# Fitting a minibinder to a bacterial luciferase-like protein

How does a small protein hold on to a surface that mixes backbone hydrogen-bonding groups, oily side chains and positive charges? That is the problem posed by this site on a bacterial luciferase-like protein, where strands meet a helix and several loops. None of the binders here has been made or assayed, so every structure and binding outcome is a computed prediction.

Target sequence: MAVNDAEHISWPRTKHLPAVDHQGVYPRPYQDKLPIWLGVGGTPQSAVRAGKLGLPLALGIIGGEPVRFAPLFDLYRAAASKAGHDPASLETSLNVHGFVAETSQAARDIYSGPHNEVMTRLGAERGWTPATREQFDTMSGPSGALFVGGPAELTDKILAHHEIFGFTRITIQMAIGRLDHKSLMNAIEILGTRVAPDVRKALGGTVRAKLLRGSGRRPSLNG

Starting minibinder, 64 residues: PEIYREPDGTVVVEFPDQMFVVTYNPDGTHEIILHPFDDDFDLESGIETVQRLFRSGEIVRAFE

Here is the predicted structure of the unmutated complex.
Amino acid sequence: MAVNDAEHISWPRTKHLPAVDHQGVYPRPYQDKLPIWLGVGGTPQSAVRAGKLGLPLALGIIGGEPVRFAPLFDLYRAAASKAGHDPASLETSLNVHGFVAETSQAARDIYSGPHNEVMTRLGAERGWTPATREQFDTMSGPSGALFVGGPAELTDKILAHHEIFGFTRITIQMAIGRLDHKSLMNAIEILGTRVAPDVRKALGGTVRAKLLRGSGRRPSLNG
Amino acid sequence: PEIYREPDGTVVVEFPDQMFVVTYNPDGTHEIILHPFDDDFDLESGIETVQRLFRSGEIVRAFE
């Protein structure tokens, strides 16, 4: 069975079915309002409703081929325009799982275990077979939902998806399962110092790459 | 709604039909990602309530 072949598998987070750890939110006392994004996993009705309300759209994809969901962004923009919002002012994010290391091989070797442990647990609740390394390797390829690779491969995949989606943000959740802290911190550094600058250079600074971490403690001073 | 802190430090505001996960970026800014539980969730009521809880400081206090 193709466990990860569903086109509209969403990023599931429910009280009864937690799928993955989230990176933490660092409180900032100077932020008066929090941006609210509508997280969607492939339903046209949610994309239309977000457009009507003028809310930023975050499309979460954990399986299948992400580009098959690109029409949802078009639907969202059309609904926003019909409702009187300016689609050019609305942010869209592609939200995926991913990981970066010094080489593509290292990235896949480090991430496959932690990722597959979580996906196997989630899939057991849905009757799926255990996730395999072969499925992980397929999902981490150019067309798959896992944004895992070395800096150049990850940059290329981000740019290829931007060409199709036109998103203003890509959000890559790297913390998953038992992924060790040192590997996560190294990935954050590589994303920020190599991947994000290369994406920004290619796109003129119009797209932001964001990393979500599960750590909740603010690193700031007096806490 | 229920407001609770996850072990990873995120704060969740949970309704019967949807939940709002308060997340933040490495630069320390906050944002909320709404996750519906079904297609007919009451989005407008949820957003209004969460924004009110943010303005009152109740969400911020849940991080403390």

In the starting model, the binder's fourth strand pairs with the target backbone from P35 to G39, and its helix rests against target I36, R49, L53 and L55. Each mutant is made from the best design so far, called the working design, and compared with it. Residues belong to the binder unless marked as the target's.

## 1. L34→Y

Suppose we introduce L34→Y. What happens to binding?

Result: Predicted binding decreases. L34, on the fourth strand, forms backbone hydrogen bonds with target W37 and G39 and rests against target L38. With tyrosine, the binder cannot be placed reliably. The larger, more polar ring may fit poorly beside the paired strands, and leucine stays.

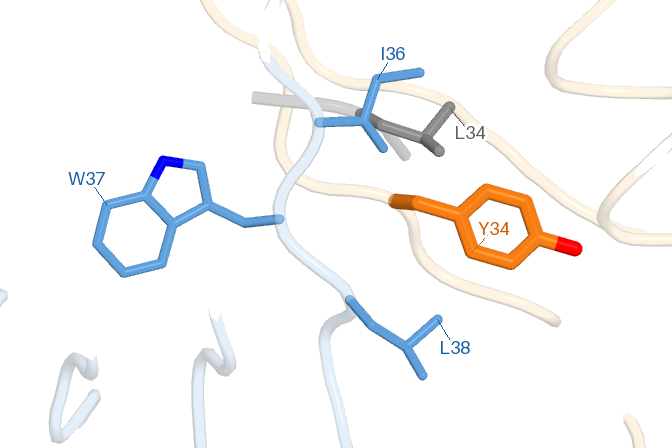
L34→Y beside target I36, W37 and L38, with the old side chain gray, the new one orange and target residues blue. The close-ups each come from a single predicted structure, whose polar contacts are dashed; the text follows the consensus of the predictions, so the two can differ.

## 2. T10→Y and T23→A

Where does the mutant with T10→Y and T23→A land relative to the working design?

Result: Below it in predicted binding. Neither threonine has a lasting target contact. Y10, on the second strand, hydrogen-bonds to the backbone of target R213 and touches target G214, while A23, on the third, remains unengaged. The binder shifts, and D39 gains a salt bridge to target R49 as H30 leaves target L34. The new contacts do not explain the decline, and both threonines stay.

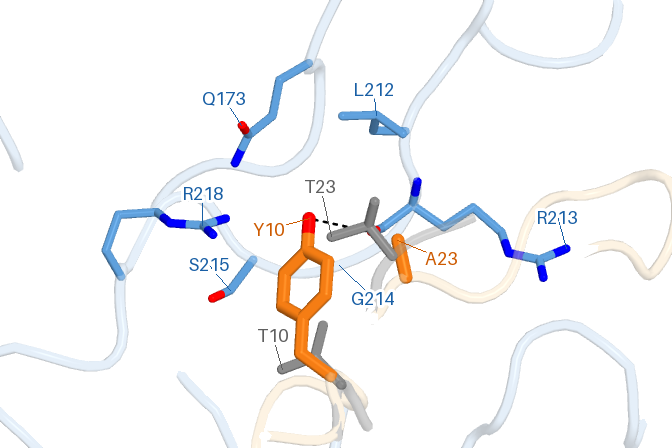
T10→Y and T23→A near target L212, R213 and G214, with the old binder laid onto the new pose.

## 3. T23→F and N25→Y

How do T23→F and N25→Y look for binding?

Result: Very poor; predicted binding deteriorates sharply. On the third strand, N25 lies against target K210, while T23 has no regular partner. With aromatic rings at both positions, no dependable pose emerges. Crowding is plausible, but neither mutation can be singled out, and both are dropped.

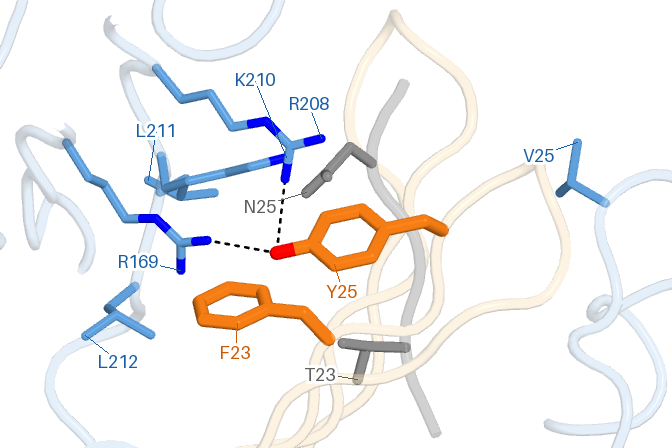
T23→F and N25→Y near target R169, K210 and L212.

## 4. E31→V

Which binds the target more tightly, the E31→V mutant or the working design?

Result: The working design is predicted to. E31, on the fourth strand, touches target P35 and W37 and forms salt bridges with target R169 and K210. Valine suits strands but cannot pair with positive charges, which probably explains why this mutant has no trustworthy placement. Glutamate stays.

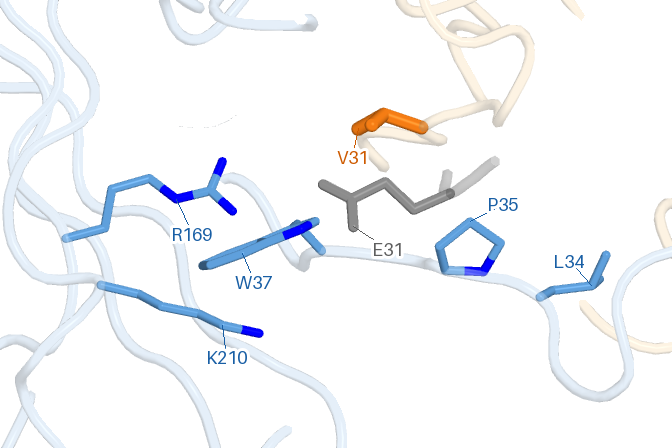
E31→V among target P35, W37, R169 and K210.

## 5. I33→R

How would you characterise the binding outcome of I33→R?

Result: Impaired binding is predicted. I33, on the fourth strand, only grazes target W37, G39 and N95. Arginine brushes the same residues plus target L212, while the binder moves and H30 parts from target L34. A charge with no evident partner may be costly here, and isoleucine is retained.

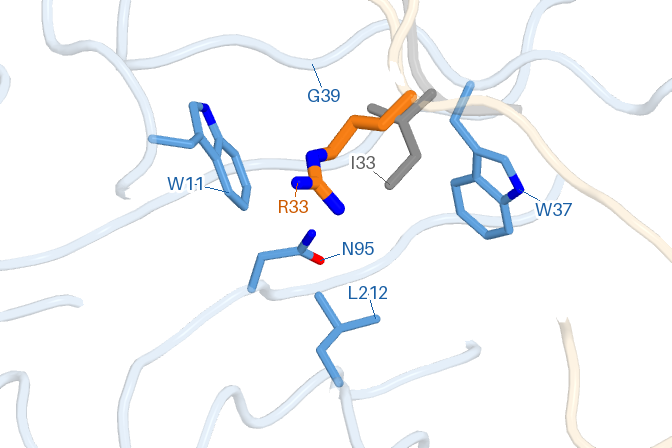
I33→R near target W37, G39, N95 and L212.

## 6. F41→A

If we introduce F41→A, what happens to binding?

Result: Predicted binding increases greatly. The loop residue F41 leans on target L38 and hydrogen-bonds through its backbone to target R49. Alanine keeps only that bond, but the binder resettles: P36 and L43 now reach target L38, and the backbone of D39 also bonds to target R49. The ring may have been obstructing a better fit for its neighbours. F41→A enters the working design.

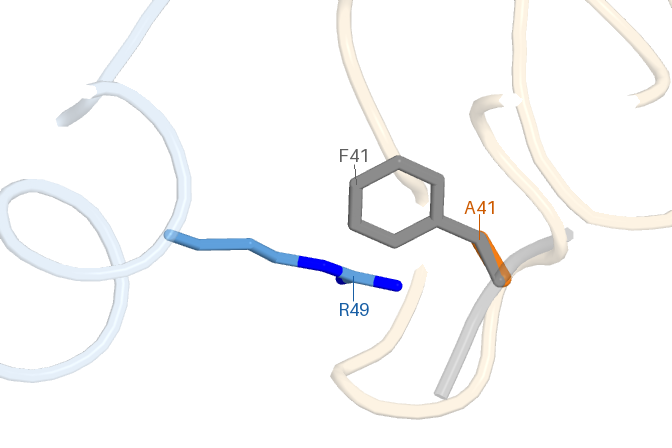
F41→A beside target R49, with the old binder laid onto the new pose.

## 7. A41→Y

Where does the A41→Y mutant land relative to the working design?

Result: Far below it in predicted binding. Tyrosine lies against target R49 but loses alanine's backbone hydrogen bond to it. In the altered pose, L43, E44 and Q51 lose their packing against target L38, L53 and L34, respectively. An aromatic ring in this loop again seems to hinder the nearby helix, and alanine stays.

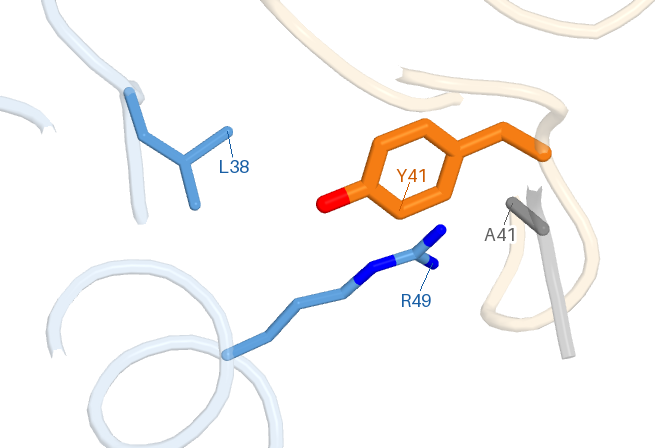
A41→Y beside target L38 and R49.

## 8. P26→F and I33→Y

How do P26→F and I33→Y look for binding?

Result: Poor; modelled binding deteriorates. F26 reaches target L211 from a loop where proline had no stable contact. Y33 replaces isoleucine's glancing contacts with packing against target W37 and A58 and a hydrogen bond to target N95. However, the binder moves and L43 loses target L38. Local gains may come at the expense of the overall fit, and neither mutation is kept.

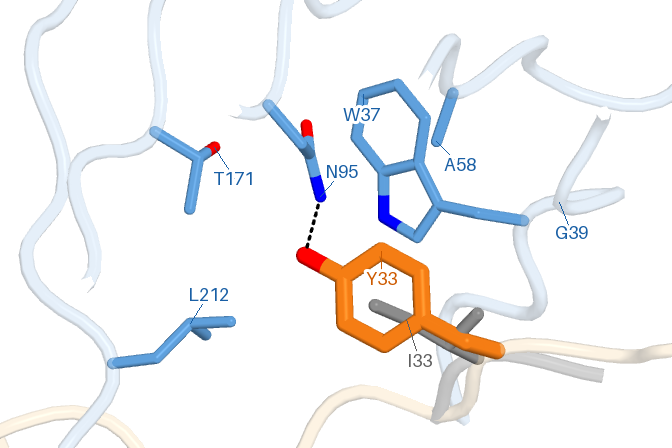
I33→Y among target W37, A58 and N95.

## 9. T29→S and V50→L

Compare the mutant carrying T29→S and V50→L with the working design: which binds more tightly?

Result: The working design does, by prediction. On the fourth strand, serine lacks threonine's methyl group and loses the contact with target Q31. In the helix, V50 only skims target L34, whereas leucine presses against target L34 and I36. The shifted binder gives up hydrogen bonds from H30 to target Q31 and from Q51 to target L34. Either mutation could be responsible, and both are dropped.

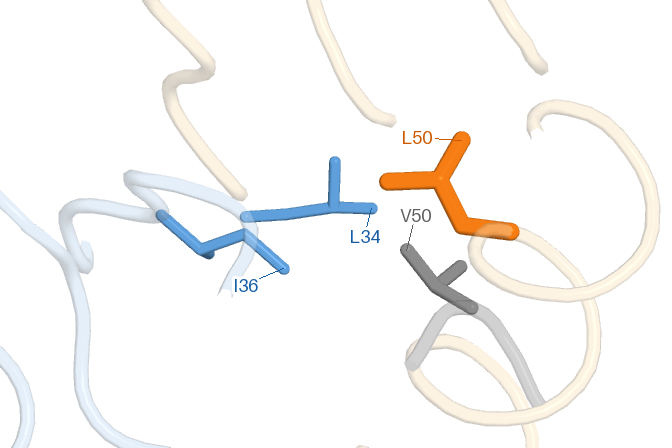
V50→L beside target L34 and I36.

## 10. D8→E and Y24→R

How would you characterise the outcome of D8→E with Y24→R?

Result: Improved binding is predicted. The loop residue D8 grazes target R217 and R218, whereas the longer glutamate settles against target G214 and S215. On the third strand, R24 trades tyrosine's faint contact with target V20 for a place near target R28, normally an unfavourable pairing of like charges.

As the binder shifts, N25 gains a hydrogen bond to target K210 and F37 meets target R218, although Q51 and F54 lose contacts. Neither mutation can be credited alone, and both join the working design.

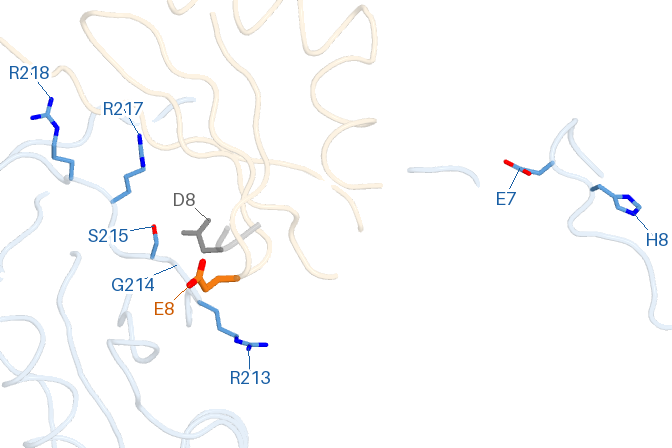
D8→E near target G214, S215, R217 and R218.

## 11. L43→V and V50→E

Suppose we introduce L43→V and V50→E. What happens to binding?

Result: Predicted binding falls steeply. L43 nestles against target L38, R49 and L53, and the shorter valine holds none of them. Further along the helix, E50 brushes target G60 instead of target L34, and the displaced binder loses the bond from A41 to target R49. Lost hydrophobic packing and the new charge could both contribute. Neither mutation is kept.

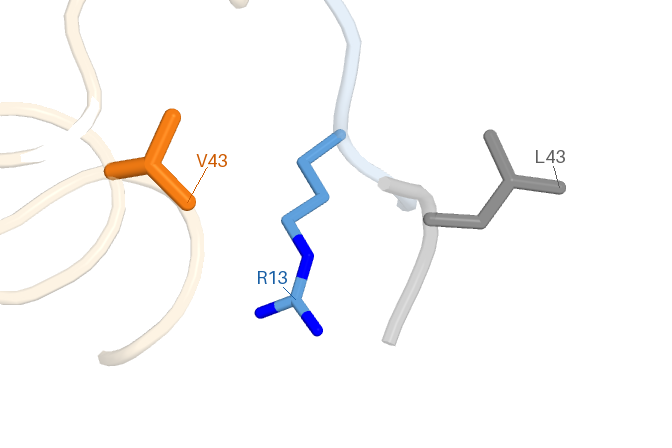
L43→V with target R13, the old binder laid onto the new pose.

## 12. H30→F and A41→L

Where does the mutant with H30→F and A41→L land relative to the working design?

Result: On par in predicted binding. Position 30, on the fourth strand, keeps its hydrogen bond to target Q31, as position 41 does to target R49. Both bonds use the binder's backbone, which may explain the tolerance. Unless the mutations offset each other, position 41 accepts leucine more readily than an aromatic ring. The working design is unchanged.

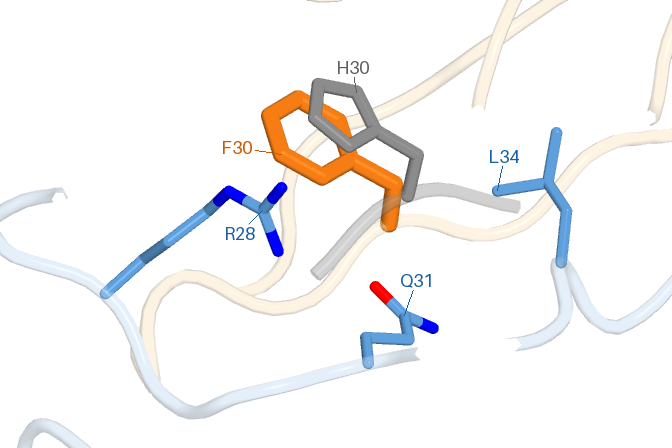
H30→F near target R28, Q31 and L34.

## 13. I47→M

How does I47→M look for binding?

Result: Unremarkable, with predicted binding about the same. Methionine, also hydrophobic, covers target I36 and L55 as isoleucine does. Elsewhere on the helix, Q51 and F54 regain contacts while L43 loses target L38 and L53, changes that may roughly cancel. Isoleucine stays.

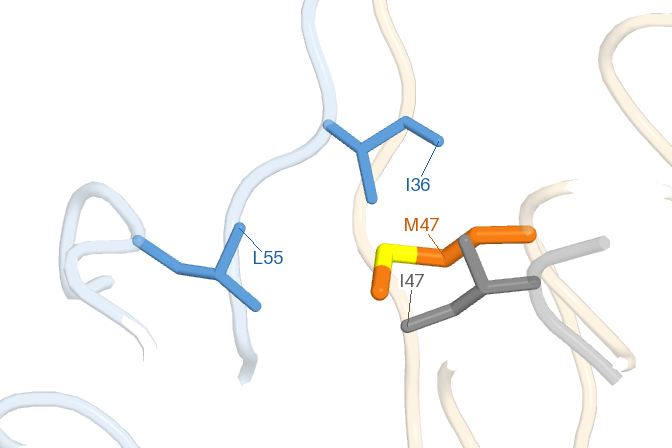
I47→M beside target I36 and L55.

## 14. D39→P

Which binds more tightly, the D39→P mutant or the working design?

Result: Neither; they look equivalent in the prediction. This loop position hydrogen-bonds to target R49 through its backbone, and proline preserves the bond despite a shift in pose. Proline still offers a carbonyl oxygen, and aspartate's charge appears dispensable. The mutation is not carried forward.

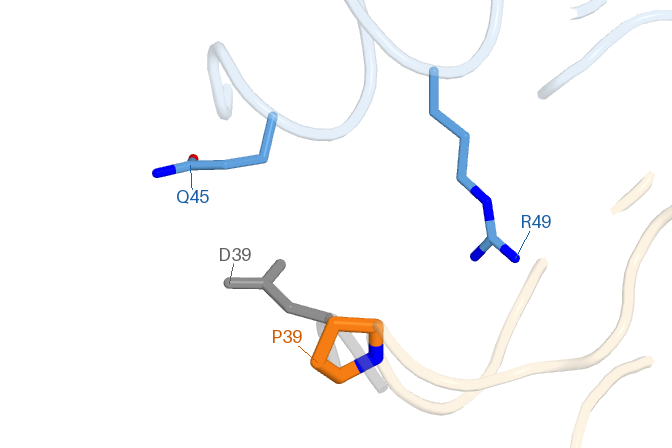
D39→P near target Q45 and R49.

## 15. E64→Q

How would you characterise the binding outcome of E64→Q?

Result: Essentially unchanged binding is predicted. The binder's terminal residue has no persistent target contact, whether charged or neutral. The pose adjusts, adding a salt bridge from E6 to target R217 and separating F37 from target R218, with no evident net effect. E64 stays.

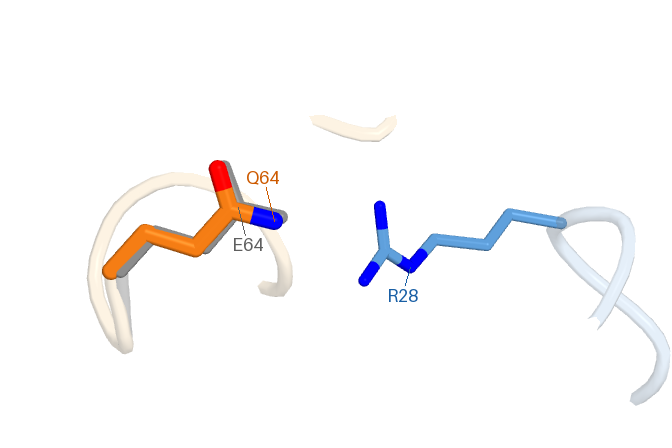
E64→Q with target R28, the old binder laid onto the new pose.

## 16. H30→Y

If we introduce H30→Y, what happens to binding?

Result: Predicted binding stays about level. The binder moves, but tyrosine keeps the backbone hydrogen bond to target Q31, as histidine and phenylalanine do. The kind of ring seems to matter little here, and histidine remains.

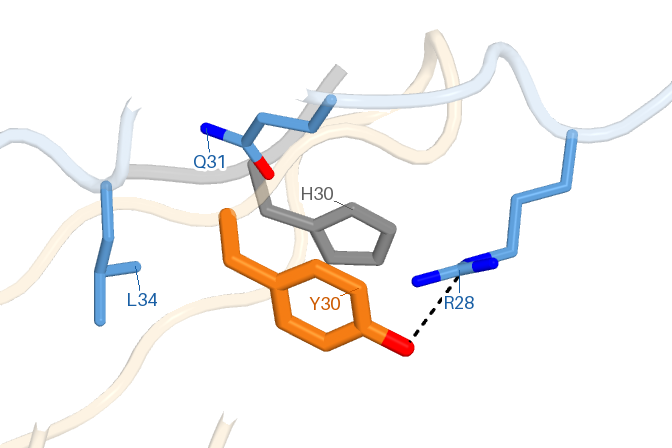
H30→Y near target R28, Q31 and L34.

## 17. L43→Y

Where does the L43→Y mutant land relative to the working design?

Result: Far below it in computed binding. Tyrosine touches target L38, R49 and L53 just as leucine does, but the binder shifts, and E8 and F37 lose target S215 and R218, respectively. These contacts hardly explain so large a drop. A flat ring with a polar tip may fit this patch badly, and leucine stays.

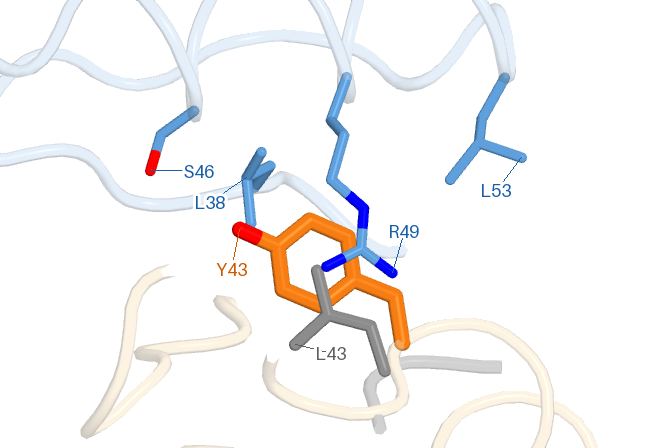
L43→Y among target L38, S46, R49 and L53.

## 18. I32→A

How does I32→A look for binding?

Result: Promising: predicted binding improves. Alanine keeps the fourth strand's backbone hydrogen bonds to target P35 and W37 and still touches target L34, but gives up target I36. In the helix, Q51 regains its packing and hydrogen bond with target L34, and F54 returns to target Q31, while the loop residue F37 leaves target R218. The smaller side chain may give the helix room to settle. I32→A joins the working design.

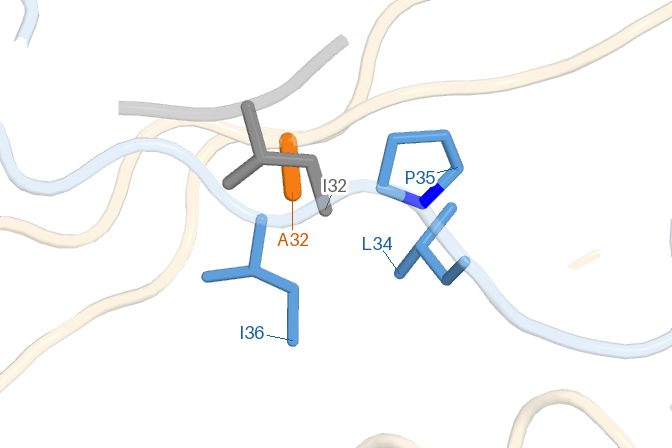
I32→A beside target L34, P35 and I36.

## What this target wants from a binder

The best design overall carries D8→E, Y24→R, I32→A and F41→A. It is predicted to bind far better than the start, and its interface is modelled with confidence.

Final sequence: PEIYREPEGTVVVEFPDQMFVVTRNPDGTHEAILHPFDDDADLESGIETVQRLFRSGEIVRAFE

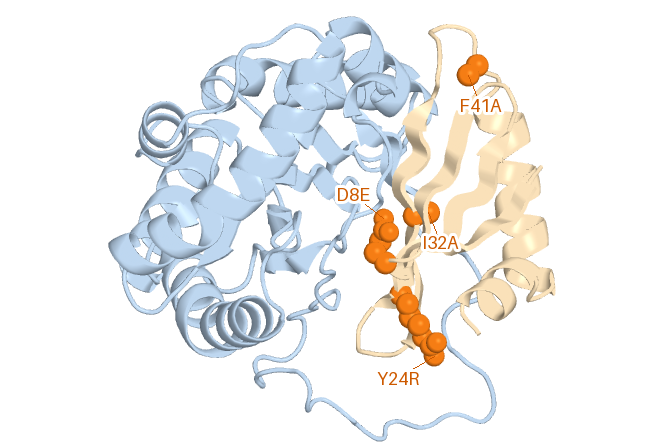
The final complex, with the target pale blue, the binder pale orange and the side chains that differ from the start as orange spheres.

The predictions favour a fourth strand that pairs with the target backbone through positions 32 and 34, with a small alanine at 32 and leucine rather than tyrosine at 34. They also favour glutamate at 31, facing target R169 and K210. On the helix, leucine at 43 suits target L38, R49 and L53, and either isoleucine or methionine at 47 covers target I36 and L55. Q51 and F54 extend this surface to target L34.

Positions 30, 39 and 41 bond through their backbones and allow some variety, but predicted binding is much better with alanine at 41 than with phenylalanine or tyrosine. E8 and R24 are supported only as a pair.

The predictions discourage arginine at 33 and tyrosine at 43. Less certainly, because the mutations come in pairs, they also discourage rings at 23 and 25, tyrosine at 33, valine at 43, and leucine or glutamate at 50. Overall, they favour side chains that let strand, loop and helix sit on the target together, even when an individual residue gives up a contact.